Student: The target is an HTH luxR-type domain-containing protein from Bacteroidota.

Target sequence: MNREKDVVPSIMGIDTQDIKMIELIAEGRTYSEISEELKVKPSKVETLRKLLISKTRTRNTASLVSFAYRYGLLKV

Starting antibody Fv, heavy (HC) and light (LC) chains each numbered sequentially: VH: QVQLKESGPGILQPSQTLSLTCSFSGFSLTKGYNFSSWIRQPSGKGLEWLAHIWSNGFKFYNPSLKSRLKISKDTSNNQVFLKITSVDTADTATYYCVQSGPLYWGQGTSVTVSS VL: DIVLTQSPGSLAVSLGQRATISCRASESVSDGDGNLLHWYQQKPGQPPKLLIYRVSKRLSGIPDRFSGSGSRTDFTLTINPVEADDVATYYCQQGLGLPATFGAGTKLEIK

Predicted starting complex, target first:
């Protein structure tokens, strides 16, 4: 049963997909592998990565991964 | 029905640790629950996000306060917690818990740090 | 942090007239699929209430006299016509960046 009037949207841009992307990046996955796992076009993977760097206020992919470990997104 | 209730000490003294609990019930969505947050509002002033915690344990703290904040959750008991160490009068505010996916706000709990 | 600058800080409007509240973001709030810019109403003694999400989408039960518009960094909440029940403080909020941030608020009064 779907009640559209009861749906309250997420107010944040960082979601489960973003968290999964950081995890896949940290595992060393290729963009093709990330595209398959997230079910998005390969060209979208680069766009999402750049947005994620902006959302976390980090500088690049390396600092994004470091950020994730520092704040508990990924566990050692 | 979803219900959120914050609880806290009401009044505490400078240098103490503020401990807040958000208890929620009636939340049974199988897909939509994504993260929890704490927000505060000093009397007559604006709103400030303090911390976020996602279902997988990812946490993010407001950088201006991050050395004093600790957010955590107990998912089996439907509770989210916030601690603020070394409080001072600037921490006097109403504190709200917020659940997102879907979005619900608690009614808030008033905290006064008296000097 | 993404800074949201609201203007004006307060606004007095006659019943039946239009109120316009501006929110400018210090950087883009777009995730490529849309802008994560939301509007809240807060009455004294109450928690904030979401009115409009993703710029222009009214939450269920919100009257159509509330509307939102804008793109990139410039956003507007319009209340037309203003009614007595609309006396409140209005906040914009962005959810793209971490942390989420709010504007300083605009207090609407009836003159």

Tutor: The structures are predicted, and every binding outcome is computed from them, not measured.

Student: Does LC p.Leu96Phe/p.Gly97Ser gain or lose affinity?

Tutor: In CDR-L3, Leu96 rests on target Lys55, and Gly97 grazes target Met12 and Lys55. The design gains predicted affinity, so both edits stay. Phe96 spreads across target Leu51, Ser54 and Lys55, while Ser97 meets Lys55 and Arg57, probably burying more surface.

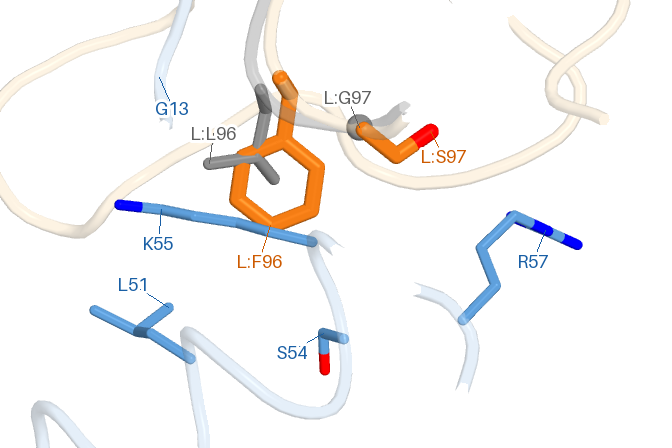
LC p.Leu96Phe/p.Gly97Ser near target Leu51, Ser54, Lys55 and Arg57, with old side chains gray, new ones orange and target residues blue. Here and below, any dashes link polar atoms that lie close in one sampled model; the text goes by what most predictions agree on, which may be fewer bonds.

Student: Give me a call on HC p.Gly32Ser/p.Phe60Leu: keep, cut or indifferent?

Tutor: Gly32 has no stable contact; Phe60, in CDR-H2, lies against target Phe67 and Tyr71. Keep both; predicted binding improves. Ser32 stays clear and Leu60 holds the same partners, so their contacts don't explain the gain.

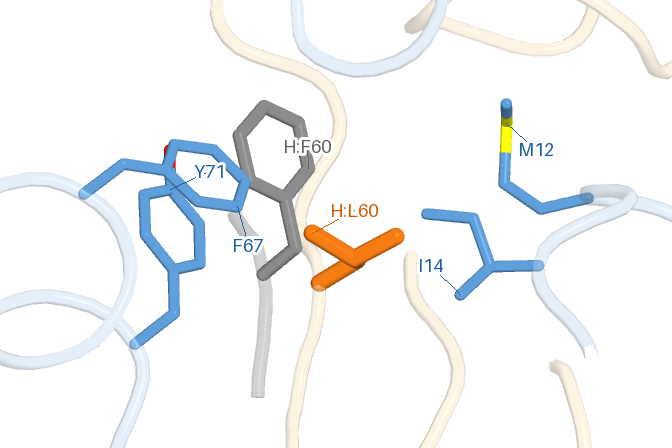
HC p.Phe60Leu near target Phe67 and Tyr71.

Student: Summarise the consequence of HC p.Gly101Asp with LC p.Lys57Asn/p.Leu98Val.

Tutor: Gly101 skims target Pro9 to Ile11, and Lys57 pairs with target Asp6. Leu98 touches target Met12, Thr56 and Phe67, with backbone bonds to Lys55 and Arg57. Predicted binding is reduced. Asp101 and Asn57 make no contact, and Val98 retains only Met12 and Lys55. The lost salt bridge may contribute.

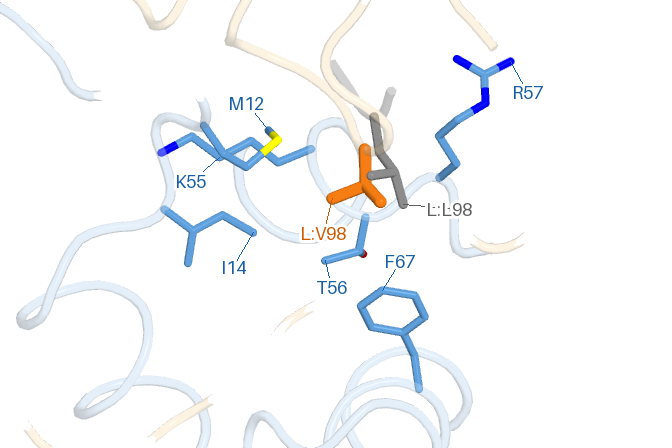
LC p.Leu98Val near target Met12, Lys55 and Phe67.

Student: I'm worried HC p.Tyr33Leu/p.Gly101Ser with LC p.Asp33Glu might wreck binding. Should I be?

Tutor: Tyr33 touches target Thr16, Gly101 skims target Pro9 to Ile11, and Asp33 bridges target Arg3 and Lys44. Yes, binding is predicted to worsen. Leu33 loses contact, Ser101 only brushes target Val8, and Glu33 keeps just Lys44, perhaps because its longer chain misplaces the charge.

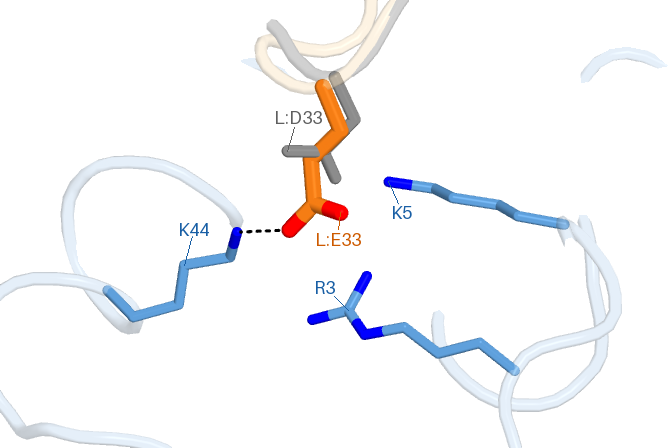
LC p.Asp33Glu near target Arg3 and Lys44.

Student: Is HC p.Asn56Glu/p.Phe58Tyr with LC p.Leu98Val worth synthesizing for tighter binding?

Tutor: Asn56 grazes target Ile19 and Lys75, Phe58 contacts target Ile19 and Leu73, and Leu98 sits as before. Likely yes; predicted binding improves, and all three stay. Glu56 reaches target Thr16, and Tyr58's hydroxyl bonds to target Glu23. Val98 holds Lys55 and Phe67 but also featured in a loss, so I suspect the HC edits.

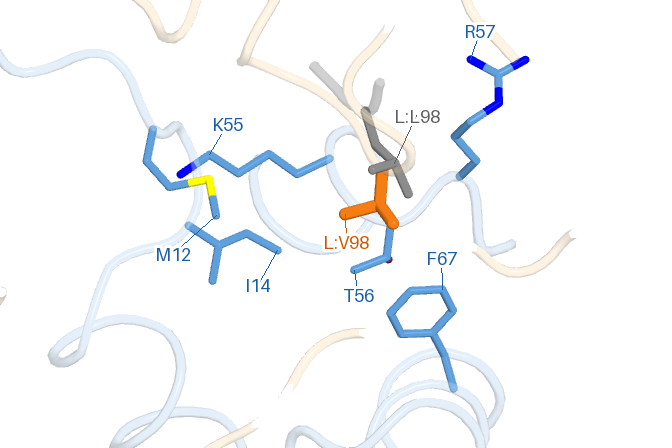
LC p.Leu98Val near target Lys55 and Phe67.

Student: Against the best design so far, does HC p.Lys59Phe with LC p.His38Val/p.Leu59Met gain or lose affinity?

Tutor: Lys59 bonds backbone to backbone with target Gly72 and Leu73; His38 and Leu59 skim target Ser10 and Pro9. Neither; predicted affinity is conserved, and nothing is adopted. Val38 loses contact, Met59 meets Pro9, and Phe59 keeps both bonds, which need no particular side chain.

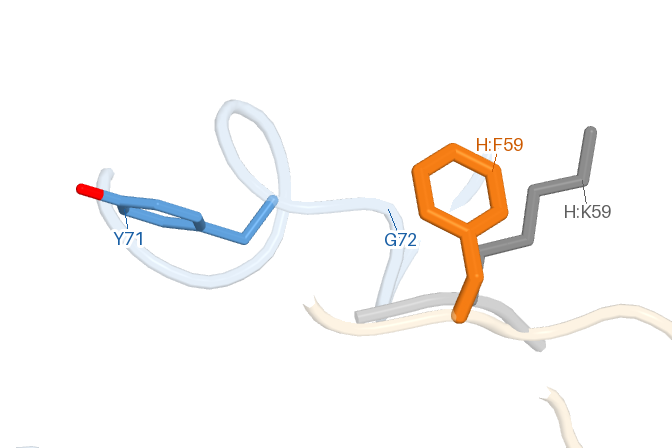
HC p.Lys59Phe near target Tyr71 and Gly72.

Student: Keep or cut HC p.Trp54Phe/p.Tyr58His/p.Lys59Tyr?

Tutor: Trp54 covers target Met12, Ile14, Thr16, Ile19 and Leu73; Tyr58 bonds to target Glu23, and Lys59 to the target backbone. Indifferent; predicted binding is flat, so the old residues stay. Phe54 still covers Ile14, Ile19 and Leu73, Tyr59 keeps the backbone bonds, and His58 trades Glu23 for Leu73's backbone, possibly an even exchange.

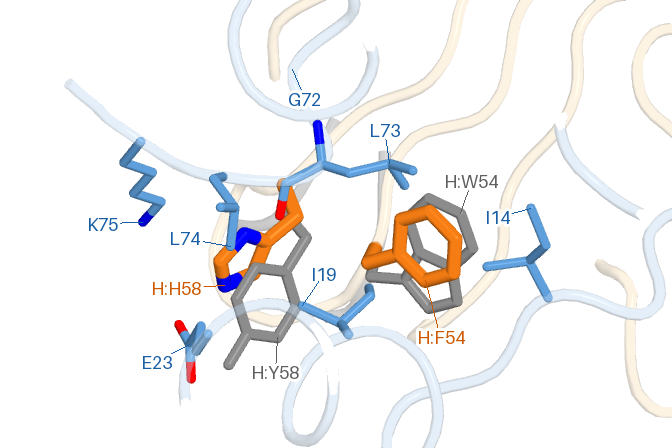
HC p.Trp54Phe/p.Tyr58His near target Ile14, Ile19, Glu23 and Leu73.

Student: Summarise HC p.Trp54Tyr/p.Leu60Met with LC p.Tyr53Leu.

Tutor: Trp54 covers that hydrophobic patch, Leu60 touches target Phe67 and Leu73, and framework Tyr53 rests on target Pro9. Predicted binding is unaltered, so none is kept. Tyr54 holds target Ile14 and Ile19, Met60 adds target Met12 and Tyr71, and Leu53 retains Pro9. HC Lys59 loses its backbone bonds, perhaps offsetting any gain.

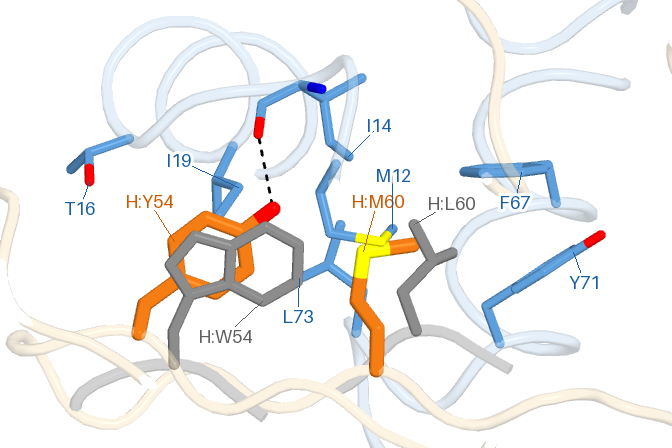
HC p.Trp54Tyr/p.Leu60Met near target Ile14, Ile19, Phe67 and Tyr71.

Student: Should I worry about HC p.Trp54Val/p.Tyr61Leu?

Tutor: Trp54 spans the same patch; Tyr61 lies on target Tyr71 and Gly72, bonding to Tyr71's backbone. Yes, predicted binding worsens sharply. Leu61 keeps only the bond, and Val54 merely brushes target Thr16 and Ile19. Since Phe and Tyr were tolerated, position 54 probably needs a broad ring.

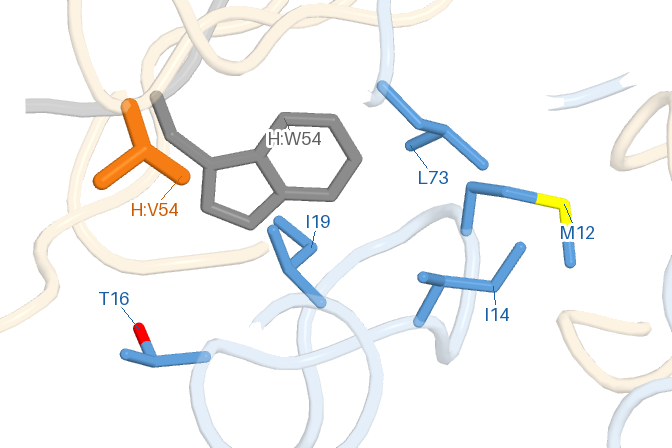
HC p.Trp54Val near target Ile14, Thr16 and Ile19.

Student: Is HC p.Lys59Arg/p.Leu60Phe with LC p.Tyr53Leu worth making?

Tutor: Lys59 pairs with target Gly72 and Leu73, Leu60 touches target Phe67 and Leu73, and Tyr53 meets target Pro9. No, it is predicted to bind far worse. Arg59 loses Gly72 and approaches target Lys75, plausibly causing repulsion. Leu53 leaves Pro9, while Phe60 adds target Tyr71 but may fit less comfortably.

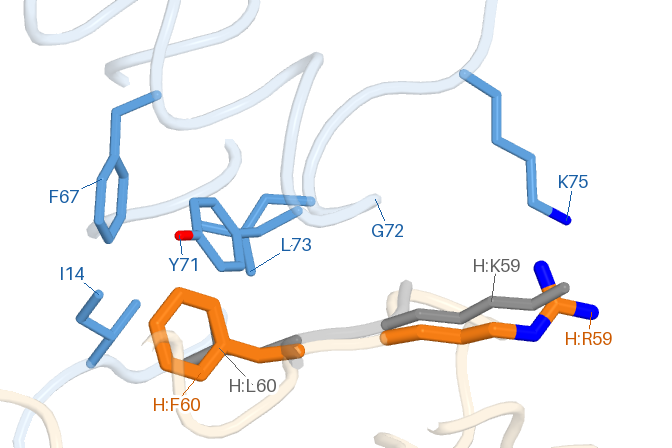
HC p.Lys59Arg/p.Leu60Phe near target Phe67, Leu73 and Lys75.

Student: Does LC p.Tyr53Phe/p.Ala100Val gain or lose affinity?

Tutor: Tyr53 rests on target Pro9; Ala100, in CDR-L3, has no lasting contact. It gains predicted affinity, and both carry forward. Phe53 keeps Pro9 and Val100 reaches target Met12, probably filling a small hydrophobic gap. HC Ser100 also gains a bond to target Ile11's backbone.

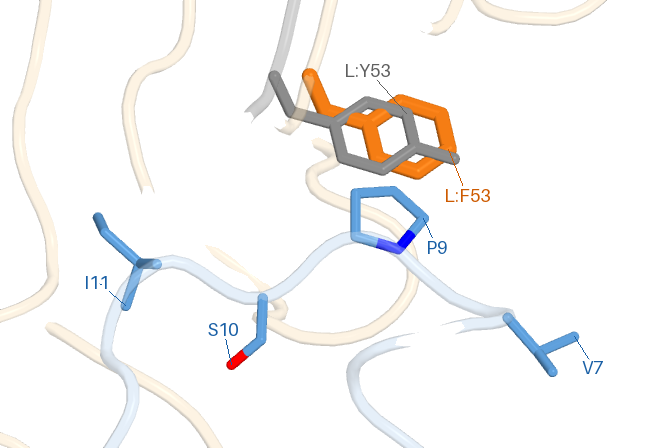
LC p.Tyr53Phe near target Pro9.

Student: Your call on LC p.Val98Gln/p.Val100Trp?

Tutor: Val98 touches target Phe67 and bonds to Lys55's backbone; Val100 touches target Met12. Cut; predicted binding is far worse. No reliable bound arrangement emerges, so I can only guess that Trp overfills the space or polar Gln suits it poorly.

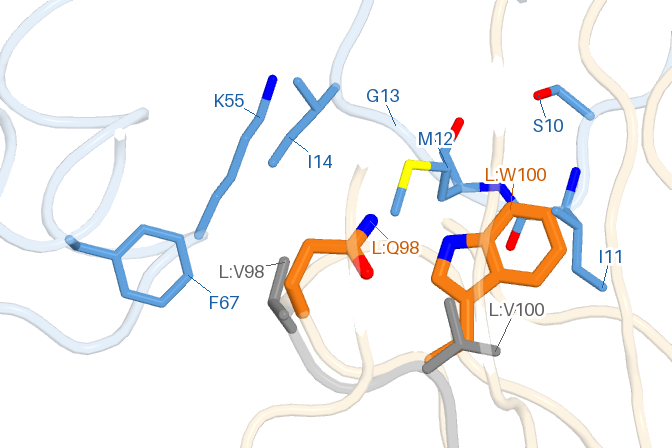
LC p.Val98Gln/p.Val100Trp laid onto the earlier design's pose, near target Met12, Lys55 and Phe67.

Student: Summarise LC p.Asp33Thr/p.Phe96Tyr.

Tutor: Asp33, in CDR-L1, pairs with target Arg3; Phe96 covers target Leu51, Ser54 and Lys55. Predicted binding is reduced. Tyr96 hydrogen-bonds to Ser54 but leaves Leu51, and Thr33 touches nothing. Both designs that replace Asp33 lose Arg3, suggesting that salt bridge matters.

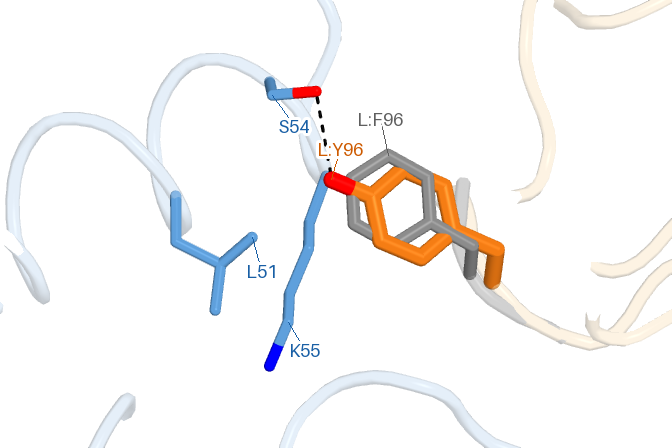
LC p.Phe96Tyr near target Leu51, Ser54 and Lys55.

Student: Might HC p.Ser100Val with LC p.Phe53His wreck binding?

Tutor: Ser100, in CDR-H3, hydrogen-bonds to target Ser10 and Ile11's backbone; Phe53 rests on target Pro9. Binding is predicted to worsen. His53 retains Pro9, and Val100 touches Ile11 but lacks the hydroxyl for those bonds, a likely cost.

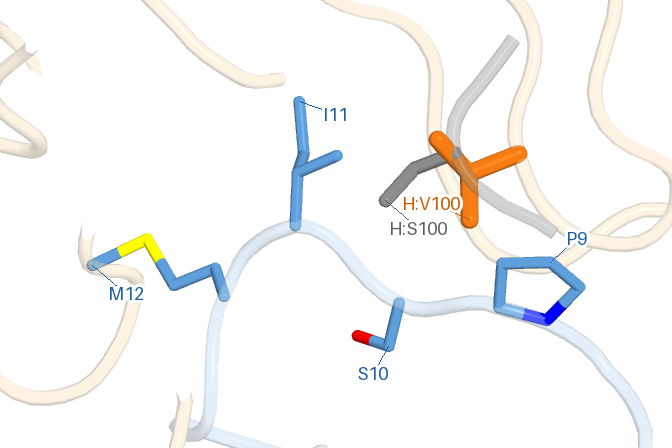
HC p.Ser100Val near target Ser10 and Ile11.

Student: Is HC p.Glu56Gly with LC p.Gly95Phe worth synthesizing?

Tutor: Glu56 touches target Thr16; Gly95 bonds backbone to backbone with target Gly13. No, predicted binding is much worse, and the docking becomes too uncertain to read contacts. Such close backbones may leave no room for a ring, though Gly56 could contribute.

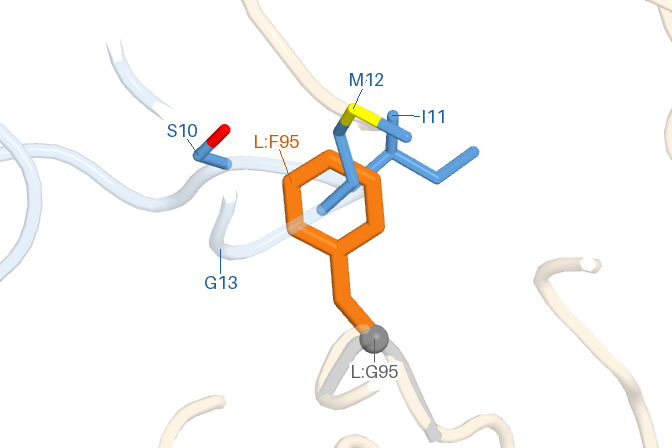
LC p.Gly95Phe laid onto the earlier design's pose, near target Met12 and Gly13.

Student: Does HC p.Phe35Ile/p.Leu103Ile gain or lose affinity?

Tutor: Phe35 grazes target Ser10; Leu103 lies along target Pro9 to Ile11. Neither; predicted affinity holds, and the old residues stay. Ile35 loses a marginal contact and Ile103 keeps the same partners, so either aliphatic shape seems adequate there.

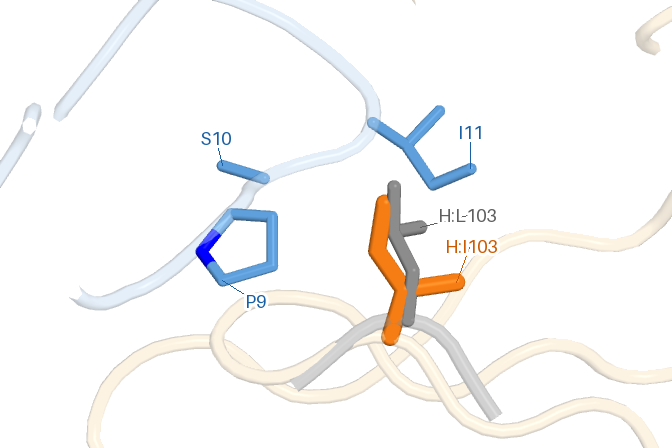
HC p.Leu103Ile near target Pro9, Ser10 and Ile11.

Student: Keep or cut HC p.Lys59Met with LC p.Glu27Gln/p.Gln93Asp?

Tutor: Lys59 contacts target Gly72 and Leu73, Glu27 pairs with target Arg57, and Gln93 bonds to target Ile11's backbone. Cut; predicted binding worsens. Met59 keeps only Leu73, neutral Gln27 just grazes Arg57, and shorter Asp93 loses contact. The missing polar interactions probably matter.

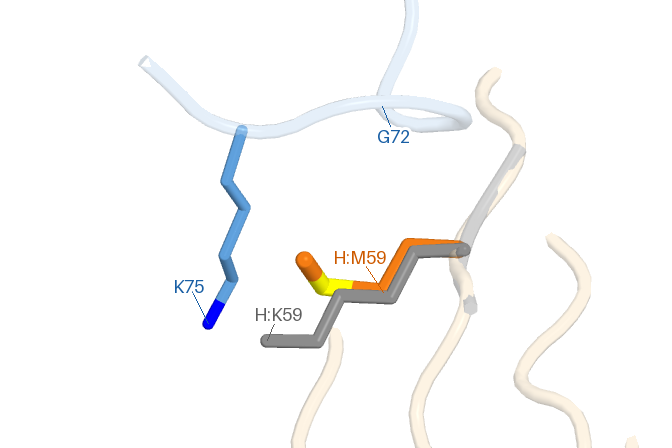
HC p.Lys59Met near target Gly72 and Lys75.

Student: Which design is best overall?

Tutor: The one with HC p.Gly32Ser/p.Asn56Glu/p.Phe58Tyr/p.Phe60Leu and LC p.Tyr53Phe/p.Leu96Phe/p.Gly97Ser/p.Leu98Val/p.Ala100Val. It is predicted to bind far better than the start, with a confidently modelled interface.

Final sequence: VH: QVQLKESGPGILQPSQTLSLTCSFSGFSLTKSYNFSSWIRQPSGKGLEWLAHIWSEGYKLYNPSLKSRLKISKDTSNNQVFLKITSVDTADTATYYCVQSGPLYWGQGTSVTVSS VL: DIVLTQSPGSLAVSLGQRATISCRASESVSDGDGNLLHWYQQKPGQPPKLLIFRVSKRLSGIPDRFSGSGSRTDFTLTINPVEADDVATYYCQQGFSVPVTFGAGTKLEIK

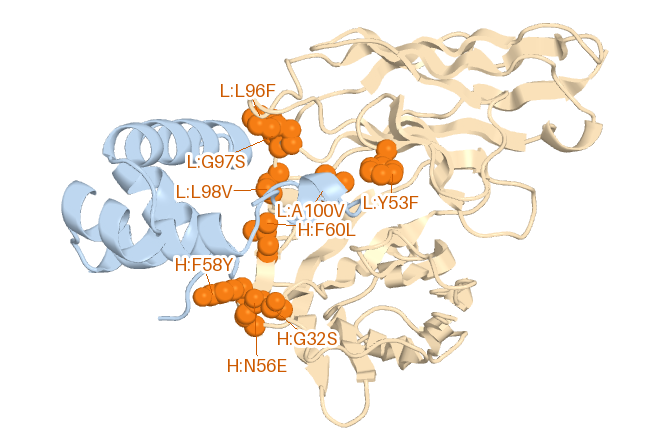
The final complex, target pale blue and binder pale orange, with side chains that differ from the start as orange spheres.

Student: What does this target want from a binder?

Tutor: The edits came in groups, so individual roles are inferred. The predictions favor gripping the target's Pro9 to Ile14 loop with hydrophobic LC Phe53, LC Val100 and HC Leu103, plus hydrogen bonds from HC Ser100, LC Gln93 and LC Gly95. Around it, they favor an aromatic at HC 54 over target Ile14 and Ile19, a hydrogen-bonding ring at HC 58, Leu or Met at HC 60 against target Phe67, and LC Phe96 over target Leu51 and Lys55. At the edges, LC Glu27 and Asp33 suit target Arg57 and Arg3. They disfavor bulk at LC 95 or 100, a small residue at HC 54, Arg at HC 59, and giving up those salt bridges.